# Designing a minibinder against the UPF0102 protein F4X27_02895

The binder covers a patch of helix ends, strands and loops on its target, the UPF0102 protein F4X27_02895 from Chloroflexota. This surface mixes nonpolar and acidic side chains with exposed backbone. Nothing here has been tested at the bench: every structure and every effect on binding is a computed prediction.

Target sequence: MRRAYGSVTSRVRLGQWGERQARLYLEAEGYGIVAANFRCRAGEMDIVAIECDELVFVEVKTRRGDAYGQAEESISSVRAGRLVTVAEEFLQSRSAFPYDSETPWRIDLVCVNLDSSGRLLNINHIRHAVEF

Starting binder, a helical protein of 89 residues: SREAIKKLARAFLKHYNPVRVGLEKGLMPELSSDELIFDYLREQVKEELGDEFSDEEIDRFIEYLKRNGVKLFGFSVREVYRQLREVLQ

At the start, the binder's first helix runs from the target loop at Phe97 to Asp100, past target Asp53, to target Glu27 and Ala28. Its fourth helix meets target Phe97. Each design is made from, and compared with, the reference, meaning the best design so far, beginning with the starting binder.

1. With Tyr81Asp, is the binder predicted to hold the target more firmly? No, far less firmly. Binder Tyr81, in the fourth helix, rests against target Phe97, and with aspartate there no reliable pose emerges. A short, charged side chain is probably a poor partner for an aromatic ring, since it offers little nonpolar surface and is costly to remove from water. Tyr81 stays.

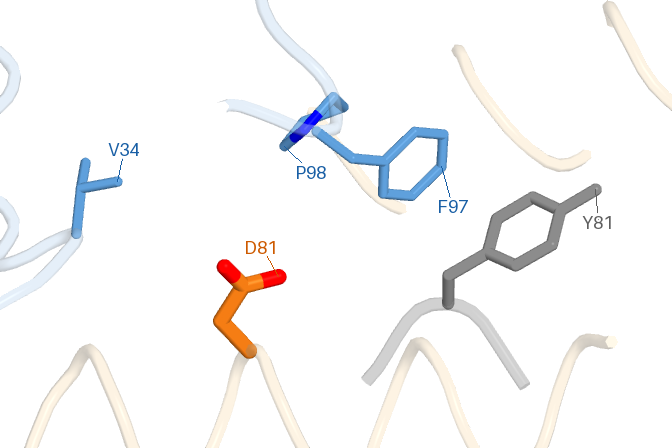
Tyr81Asp is laid onto the earlier pose, with the old side chain in gray, the new one in orange and target Val34, Phe97 and Pro98 in blue. Each close-up shows one of several predicted models, with close polar atoms joined by dashes; the text goes by what most predictions agree on, which may be fewer bonds.

2. If we introduce Ile5Gly and Val19Glu, should we expect the binder to improve? No, expect a steep decline. In the binder's first helix, Ile5 only grazes target Phe97, while Val19 lies against target Glu27 and Ala28. The variant cannot be placed with confidence. Glycine may loosen the helix, and glutamate may repel target Glu27, but their effects cannot be separated. Neither is kept.

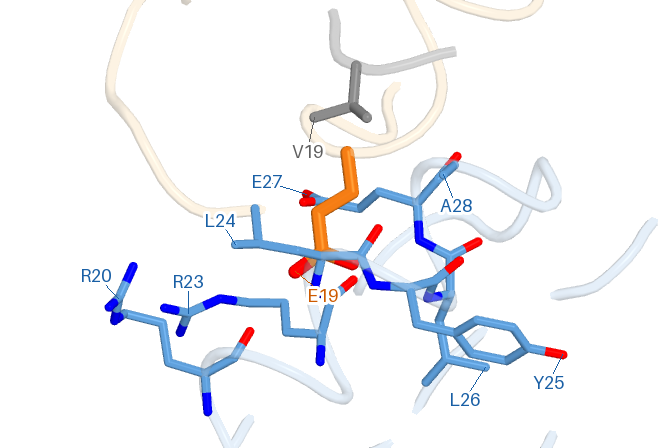
Val19Glu is laid onto the earlier pose near target Arg23, Leu24, Glu27 and Ala28.

3. Do Ile58Val and Val77Phe together do anything to predicted binding? Yes, they weaken it greatly. Binder Ile58, in the third helix, has no lasting contact with the target, whereas Val77, in the fourth, touches target Phe97. The pair leaves the pose uncertain. Extra bulk at the interface or poorer packing within the binder could be responsible, and this design alone cannot tell which. The reference is unchanged.

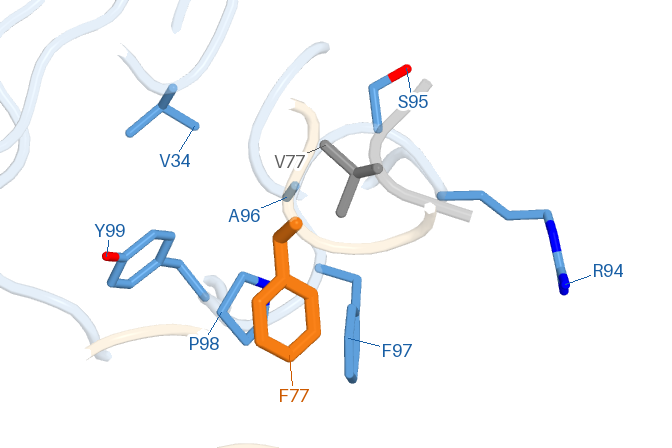
Val77Phe is overlaid on the earlier pose beside target Val34, Phe97 and Pro98.

4. Given Phe73Ala, does the modelled binder grip more tightly? No, about as tightly as before. Phe73 sits in a binder loop and just brushes target Arg23, and alanine makes no persistent contact. The ring seems to add little to this interface, but removing it gains nothing, so Phe73 remains.

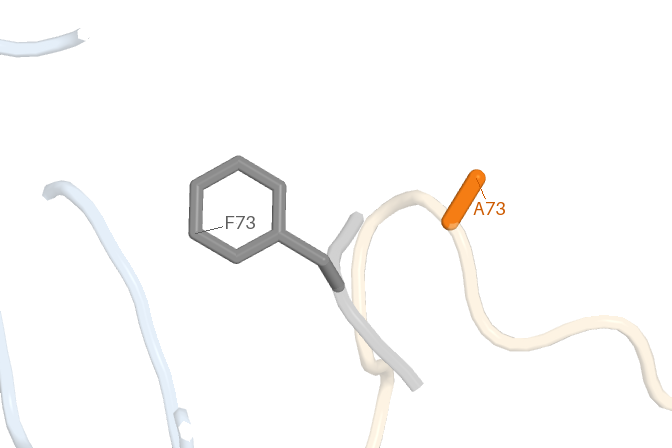
Phe73Ala is shown with the old binder laid onto the new pose and no target residue close enough to draw.

5. Should we expect Arg20Tyr to improve the binder? No, expect it to do far worse. Binder Arg20, in the first helix, hydrogen-bonds to the backbone of target Ala28, and the tyrosine variant has no dependable pose. Arginine carries hydrogen-bond donors on a long, flexible arm, which may reach a backbone oxygen where a rigid ring cannot. The substitution is dropped.

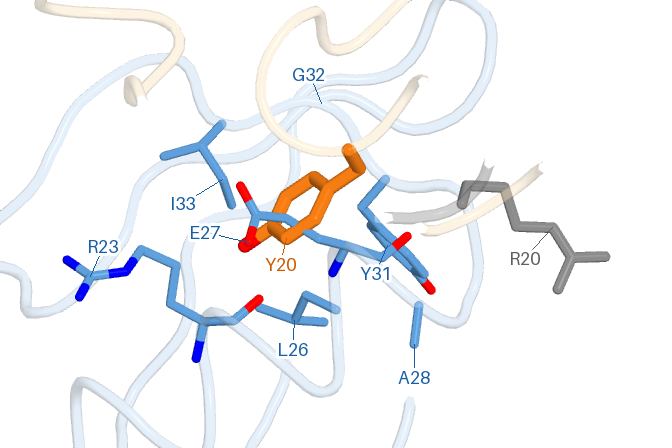
Binder Arg20Tyr is laid onto the earlier pose near target Glu27, Ala28 and Tyr31.

6. Does Arg10Phe affect computed binding at all? Yes, it weakens it sharply. Binder Arg10, in the first helix, lies along target Pro98 and Tyr99, hydrogen-bonds to the Pro98 backbone and forms a salt bridge with Asp100. Phenylalanine keeps the packing and also meets target Asp53 and Thr103, but makes neither polar link. The pose shifts, and binder Asn17 trades backbone bonds to target Glu27 and Tyr31 for one to Gly30. Packing apparently cannot replace arginine's polar chemistry, and Arg10 stays.

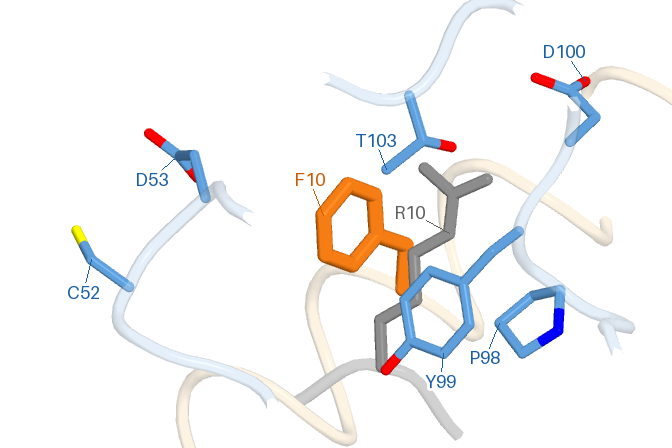
Arg10Phe is shown among target Asp53, Pro98, Tyr99, Asp100 and Thr103.

7. With Tyr81Glu, is a firmer hold on the target predicted? No, a far looser one. The binder gives up the ring that contacts target Phe97, and no convincing pose remains. Glutamate reaches farther than aspartate yet also fares badly, which suggests that the trouble is negative charge beside a nonpolar surface. The starting binder remains the reference.

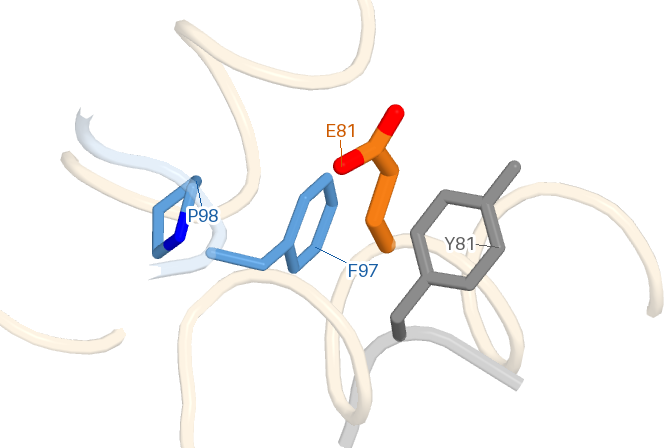
Tyr81Glu is overlaid on the earlier pose next to target Phe97 and Pro98.

8. If we combine Arg10Met and Lys14Glu, should we expect an improvement? No, expect a large decline. These first-helix residues form salt bridges in the reference, Arg10 with target Asp100 and Lys14 with target Asp53, and Lys14 also touches target Cys52. The variant's placement is unresolved. Removing one positive charge and reversing another plausibly spoils the match to this acidic region, though neither substitution can be blamed alone. Both are discarded.

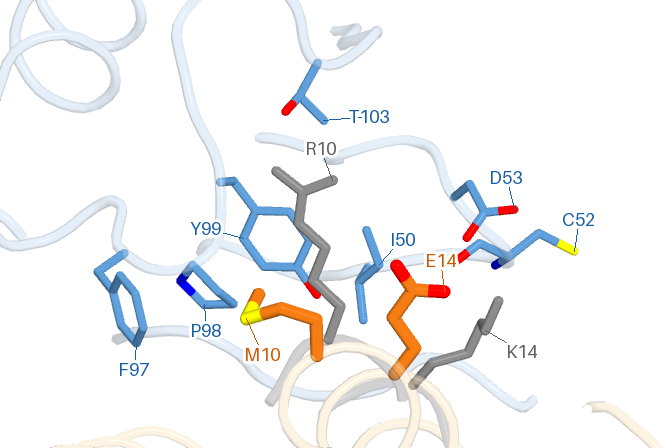
Arg10Met and Lys14Glu are laid onto the earlier pose near target Cys52, Asp53, Pro98 and Tyr99.

9. Does pairing Arg10Ser with Glu48Lys change predicted binding? Yes, it weakens it severely, and no trustworthy pose is found. Serine is uncharged and probably too short to reproduce the contacts of binder Arg10 with target Pro98, Tyr99 and Asp100. Binder Glu48, in the second helix, has no stable target contact, so suspicion falls on position 10, although the pair does not isolate it. Neither carries forward.

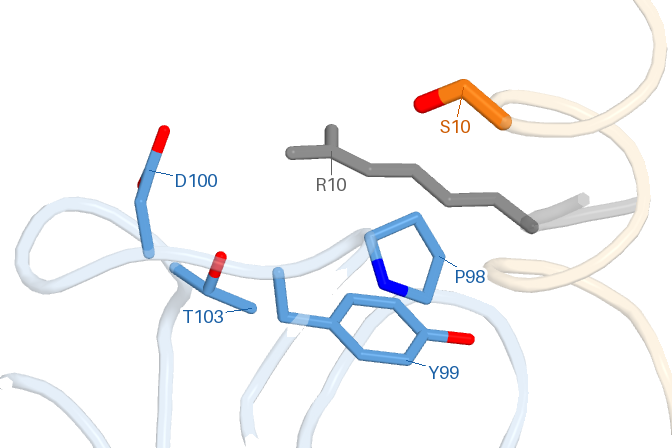
Arg10Ser is overlaid on the earlier pose beside target Pro98, Tyr99, Asp100 and Thr103.

10. With Val77Phe alone, is the binder expected to hold on more firmly? No, far less firmly. Where binder Val77 fits against target Phe97, phenylalanine leaves no clear pose, perhaps because the ring is hard to accommodate in this version of the binder. This substitution is therefore enough to cause a decline like that of design 3, without Ile58Val. The reference stands.

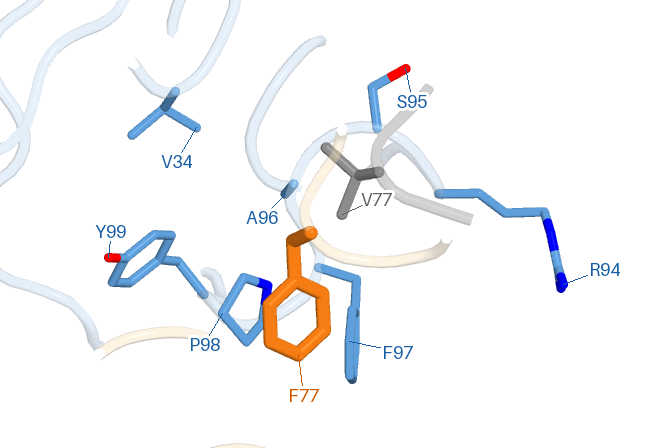
Val77Phe is laid onto the earlier pose near target Val34 and the stretch from Arg94 to Tyr99.

11. If we introduce Arg85Met, should we expect a better binder? Yes, an improvement is expected. Binder Arg85, in the fourth helix, makes no consistent target contact, whereas methionine settles against target Ser95 and Phe97. A flexible, nonpolar side chain plausibly suits that aromatic surface. The pose also shifts: binder Lys6 gains packing against target Asp100, and binder Lys14 against target Asp53, while binder Asn17 loses its bonds to target Glu27 and Tyr31. This design becomes the reference.

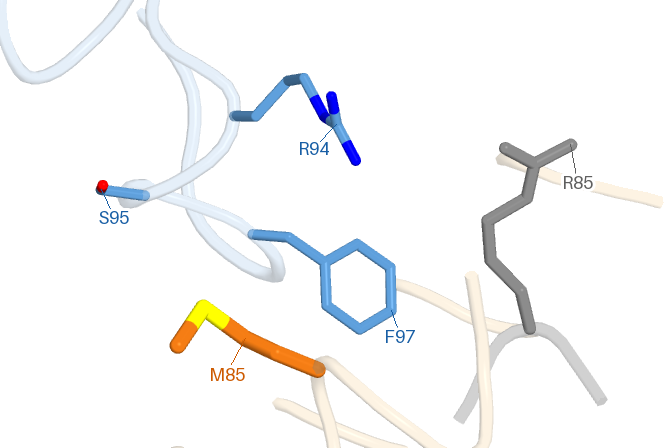
Arg85Met is shown near target Arg94, Ser95 and Phe97, with the old binder laid onto the new pose.

12. Does Lys6Gln do anything to modelled binding? Yes, it weakens it. Binder Lys6, in the first helix, lies across target Phe97, Pro98 and Asp100 and forms a salt bridge with the aspartate. Glutamine retains only the Phe97 contact, and binder Tyr81 loses a hydrogen bond to the backbone of target Ala96. Lysine's reach and charge probably both help here, and it is retained.

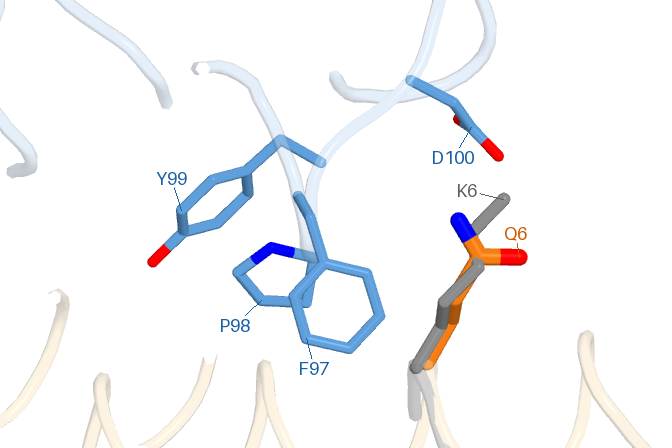
Lys6Gln is shown beside target Phe97, Pro98, Tyr99 and Asp100.

13. Does Arg78Gln give a firmer predicted grip? Yes, a firmer one. In the current pose, binder Arg78 in the fourth helix touches target Val34 and makes a backbone-to-backbone hydrogen bond with target Ile33. Glutamine does the same, so the contacts do not explain the gain. Arg78Gln joins Arg85Met in the reference.

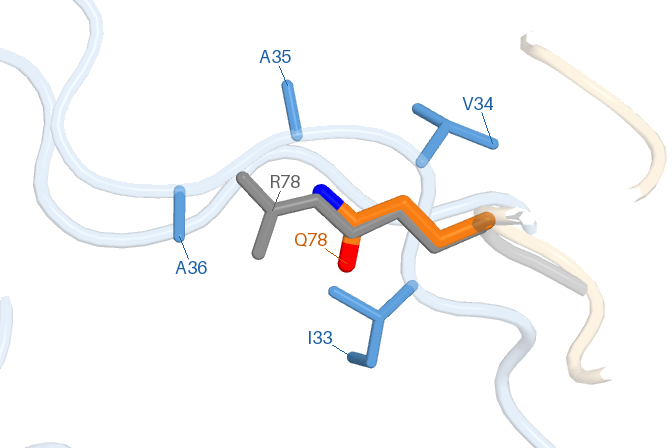
Arg78Gln is shown alongside target Ile33, Val34, Ala35 and Ala36.

14. If we add Val77Phe to this reference, should we expect improvement? No, expect a steep drop. Binder Val77 now rests on target Gly32, while phenylalanine finds no lasting contact. The pose moves, binder Lys14 loses its packing against target Asp53, and binder Asn17 switches from target Gly30 back to Glu27 and Tyr31. In this sequence the ring seems to displace the binder, and it is not adopted.

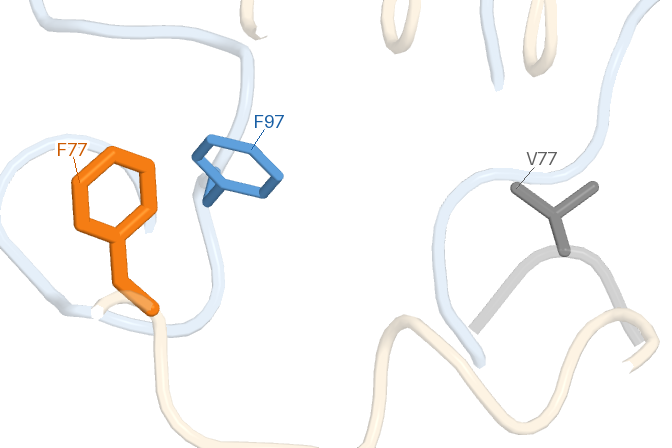
Val77Phe is shown with target Phe97, the old binder laid onto the new pose.

15. Do Arg2Leu and Val77Phe together alter predicted binding? Yes, they strengthen it. Binder Phe77 contacts target Gly32, Ile33 and Ile50, where valine reaches only Gly32. In the first helix, Leu2 skims target Phe97, whereas Arg2 has no regular partner. Binder Gln78 exchanges its backbone bond and its contact with target Val34 for packing on target Ile33, and binder Leu13 leaves target Tyr99. Only Arg2Leu separates this from design 14, so the ring's value appears to depend on context, though the faint Leu2 contact does not explain how. Leu2 is untested alone, and both substitutions enter the reference.

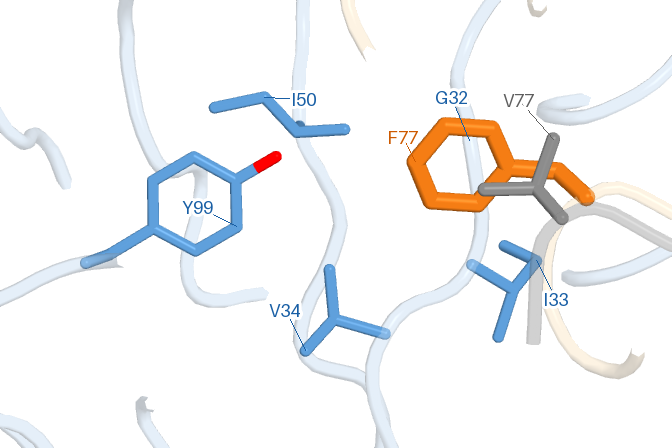
Val77Phe is shown among target Gly32, Ile33, Val34, Ile50 and Tyr99.

16. With Arg10Tyr, is the binder predicted to hold more firmly? No, less firmly. Tyrosine preserves the packing of binder Arg10 against target Pro98 and Tyr99 and adds a hydrogen bond to target Asp53. However, the bond to the Pro98 backbone disappears, and binder Lys14 loses touch with target Cys52. As with phenylalanine, the missing backbone bond or positive charge may outweigh the new contacts. Arg10 is kept.

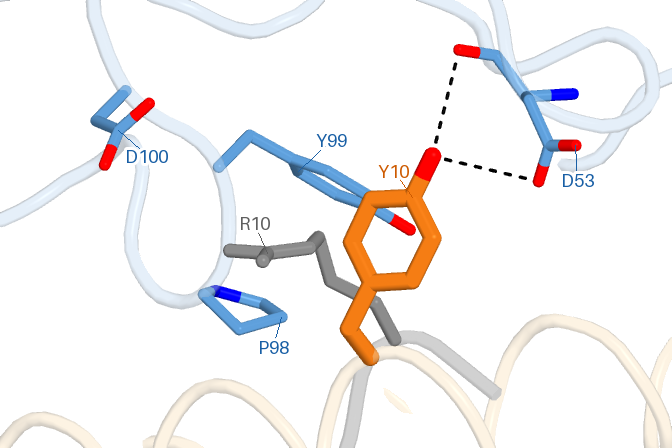
Arg10Tyr is shown near target Asp53, Pro98, Tyr99 and Asp100.

17. Should we expect the binder to improve with Tyr81Ile? No, expect no meaningful change. Binder Tyr81 now contacts target Val34, Phe97, Pro98 and Tyr99 and hydrogen-bonds to the backbone of Ser95 and Phe97. Isoleucine keeps only the packing against Val34 and Pro98. Taken with the acidic variants, tested on the starting binder, this suggests that nonpolar bulk matters more here than the hydroxyl's bonds. The reference keeps tyrosine.

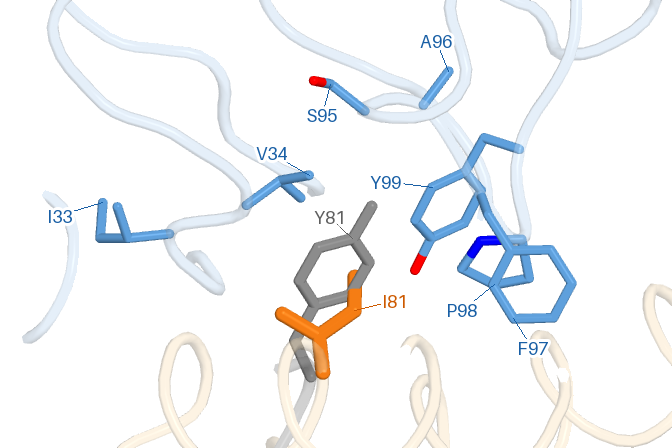
Tyr81Ile is shown among target Val34, Ser95, Phe97, Pro98 and Tyr99.

18. Does Phe77Glu have any effect on computed binding? Yes, it weakens it greatly. Glutamate still touches target Gly32, but loses the ring's contacts with target Ile33 and Ile50 and brings negative charge close to target Glu27. Binder Asn17 and Arg20 also lose their bonds to the backbone of target Gly30 and Tyr31, respectively. Lost nonpolar packing and charge repulsion are both likely causes. Phe77 stays.

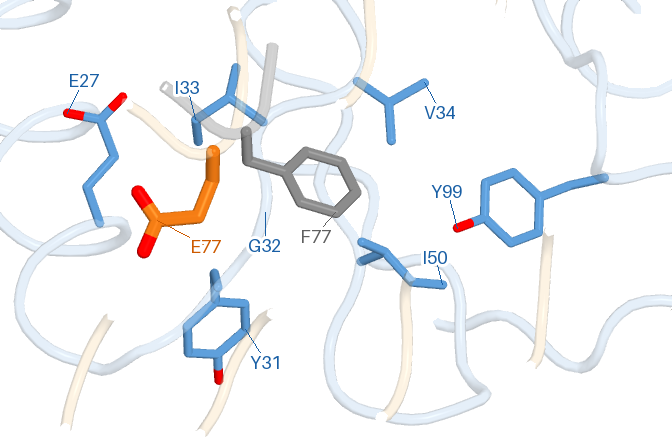
Phe77Glu is shown near target Glu27, Tyr31, Gly32, Ile33 and Ile50.

The best overall is design 15, which carries Arg2Leu, Val77Phe, Arg78Gln and Arg85Met. It is predicted to bind far better than the starting binder, and its interface is modelled with confidence.

Final sequence: SLEAIKKLARAFLKHYNPVRVGLEKGLMPELSSDELIFDYLREQVKEELGDEFSDEEIDRFIEYLKRNGVKLFGFSFQEVYRQLMEVLQ

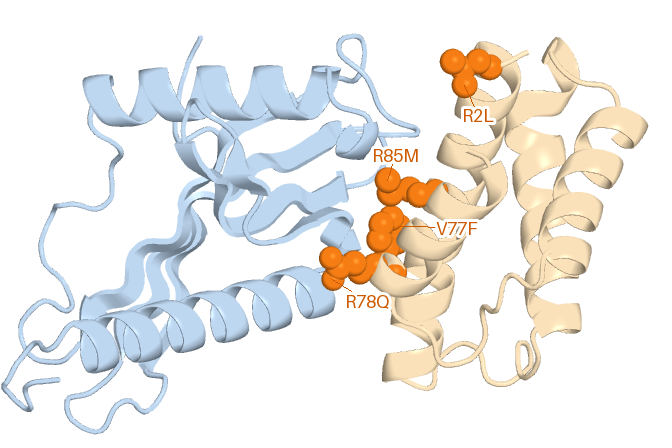
The whole final complex is shown with the target in pale blue, the binder in pale orange and the side chains that differ from the start as orange spheres.

Along the binder's first helix, the predictions favor long, positively charged side chains and hydrogen-bond donors. Lys6 and Lys14 pair with target Asp100 and Asp53. Arg10 bonds to the target backbone at Pro98, Asn17 at Gly30, and Arg20 at Glu27 and Tyr31. Single substitutions support keeping binder Lys6, Arg10 and Arg20, while the case for Lys14 and Asn17 is less direct.

Along the fourth helix, they favor mostly nonpolar side chains facing the target's strands and its Phe97 region: tyrosine or isoleucine at binder position 81 and methionine at 85, with glutamine preferred to arginine at 78. Phenylalanine at 77 is favored only in the company of binder Leu2. The choices to avoid, by these predictions, are acidic residues at binder positions 77 and 81, aromatic replacements for Arg10 or Arg20, and the loss of positive charge facing the target's aspartates.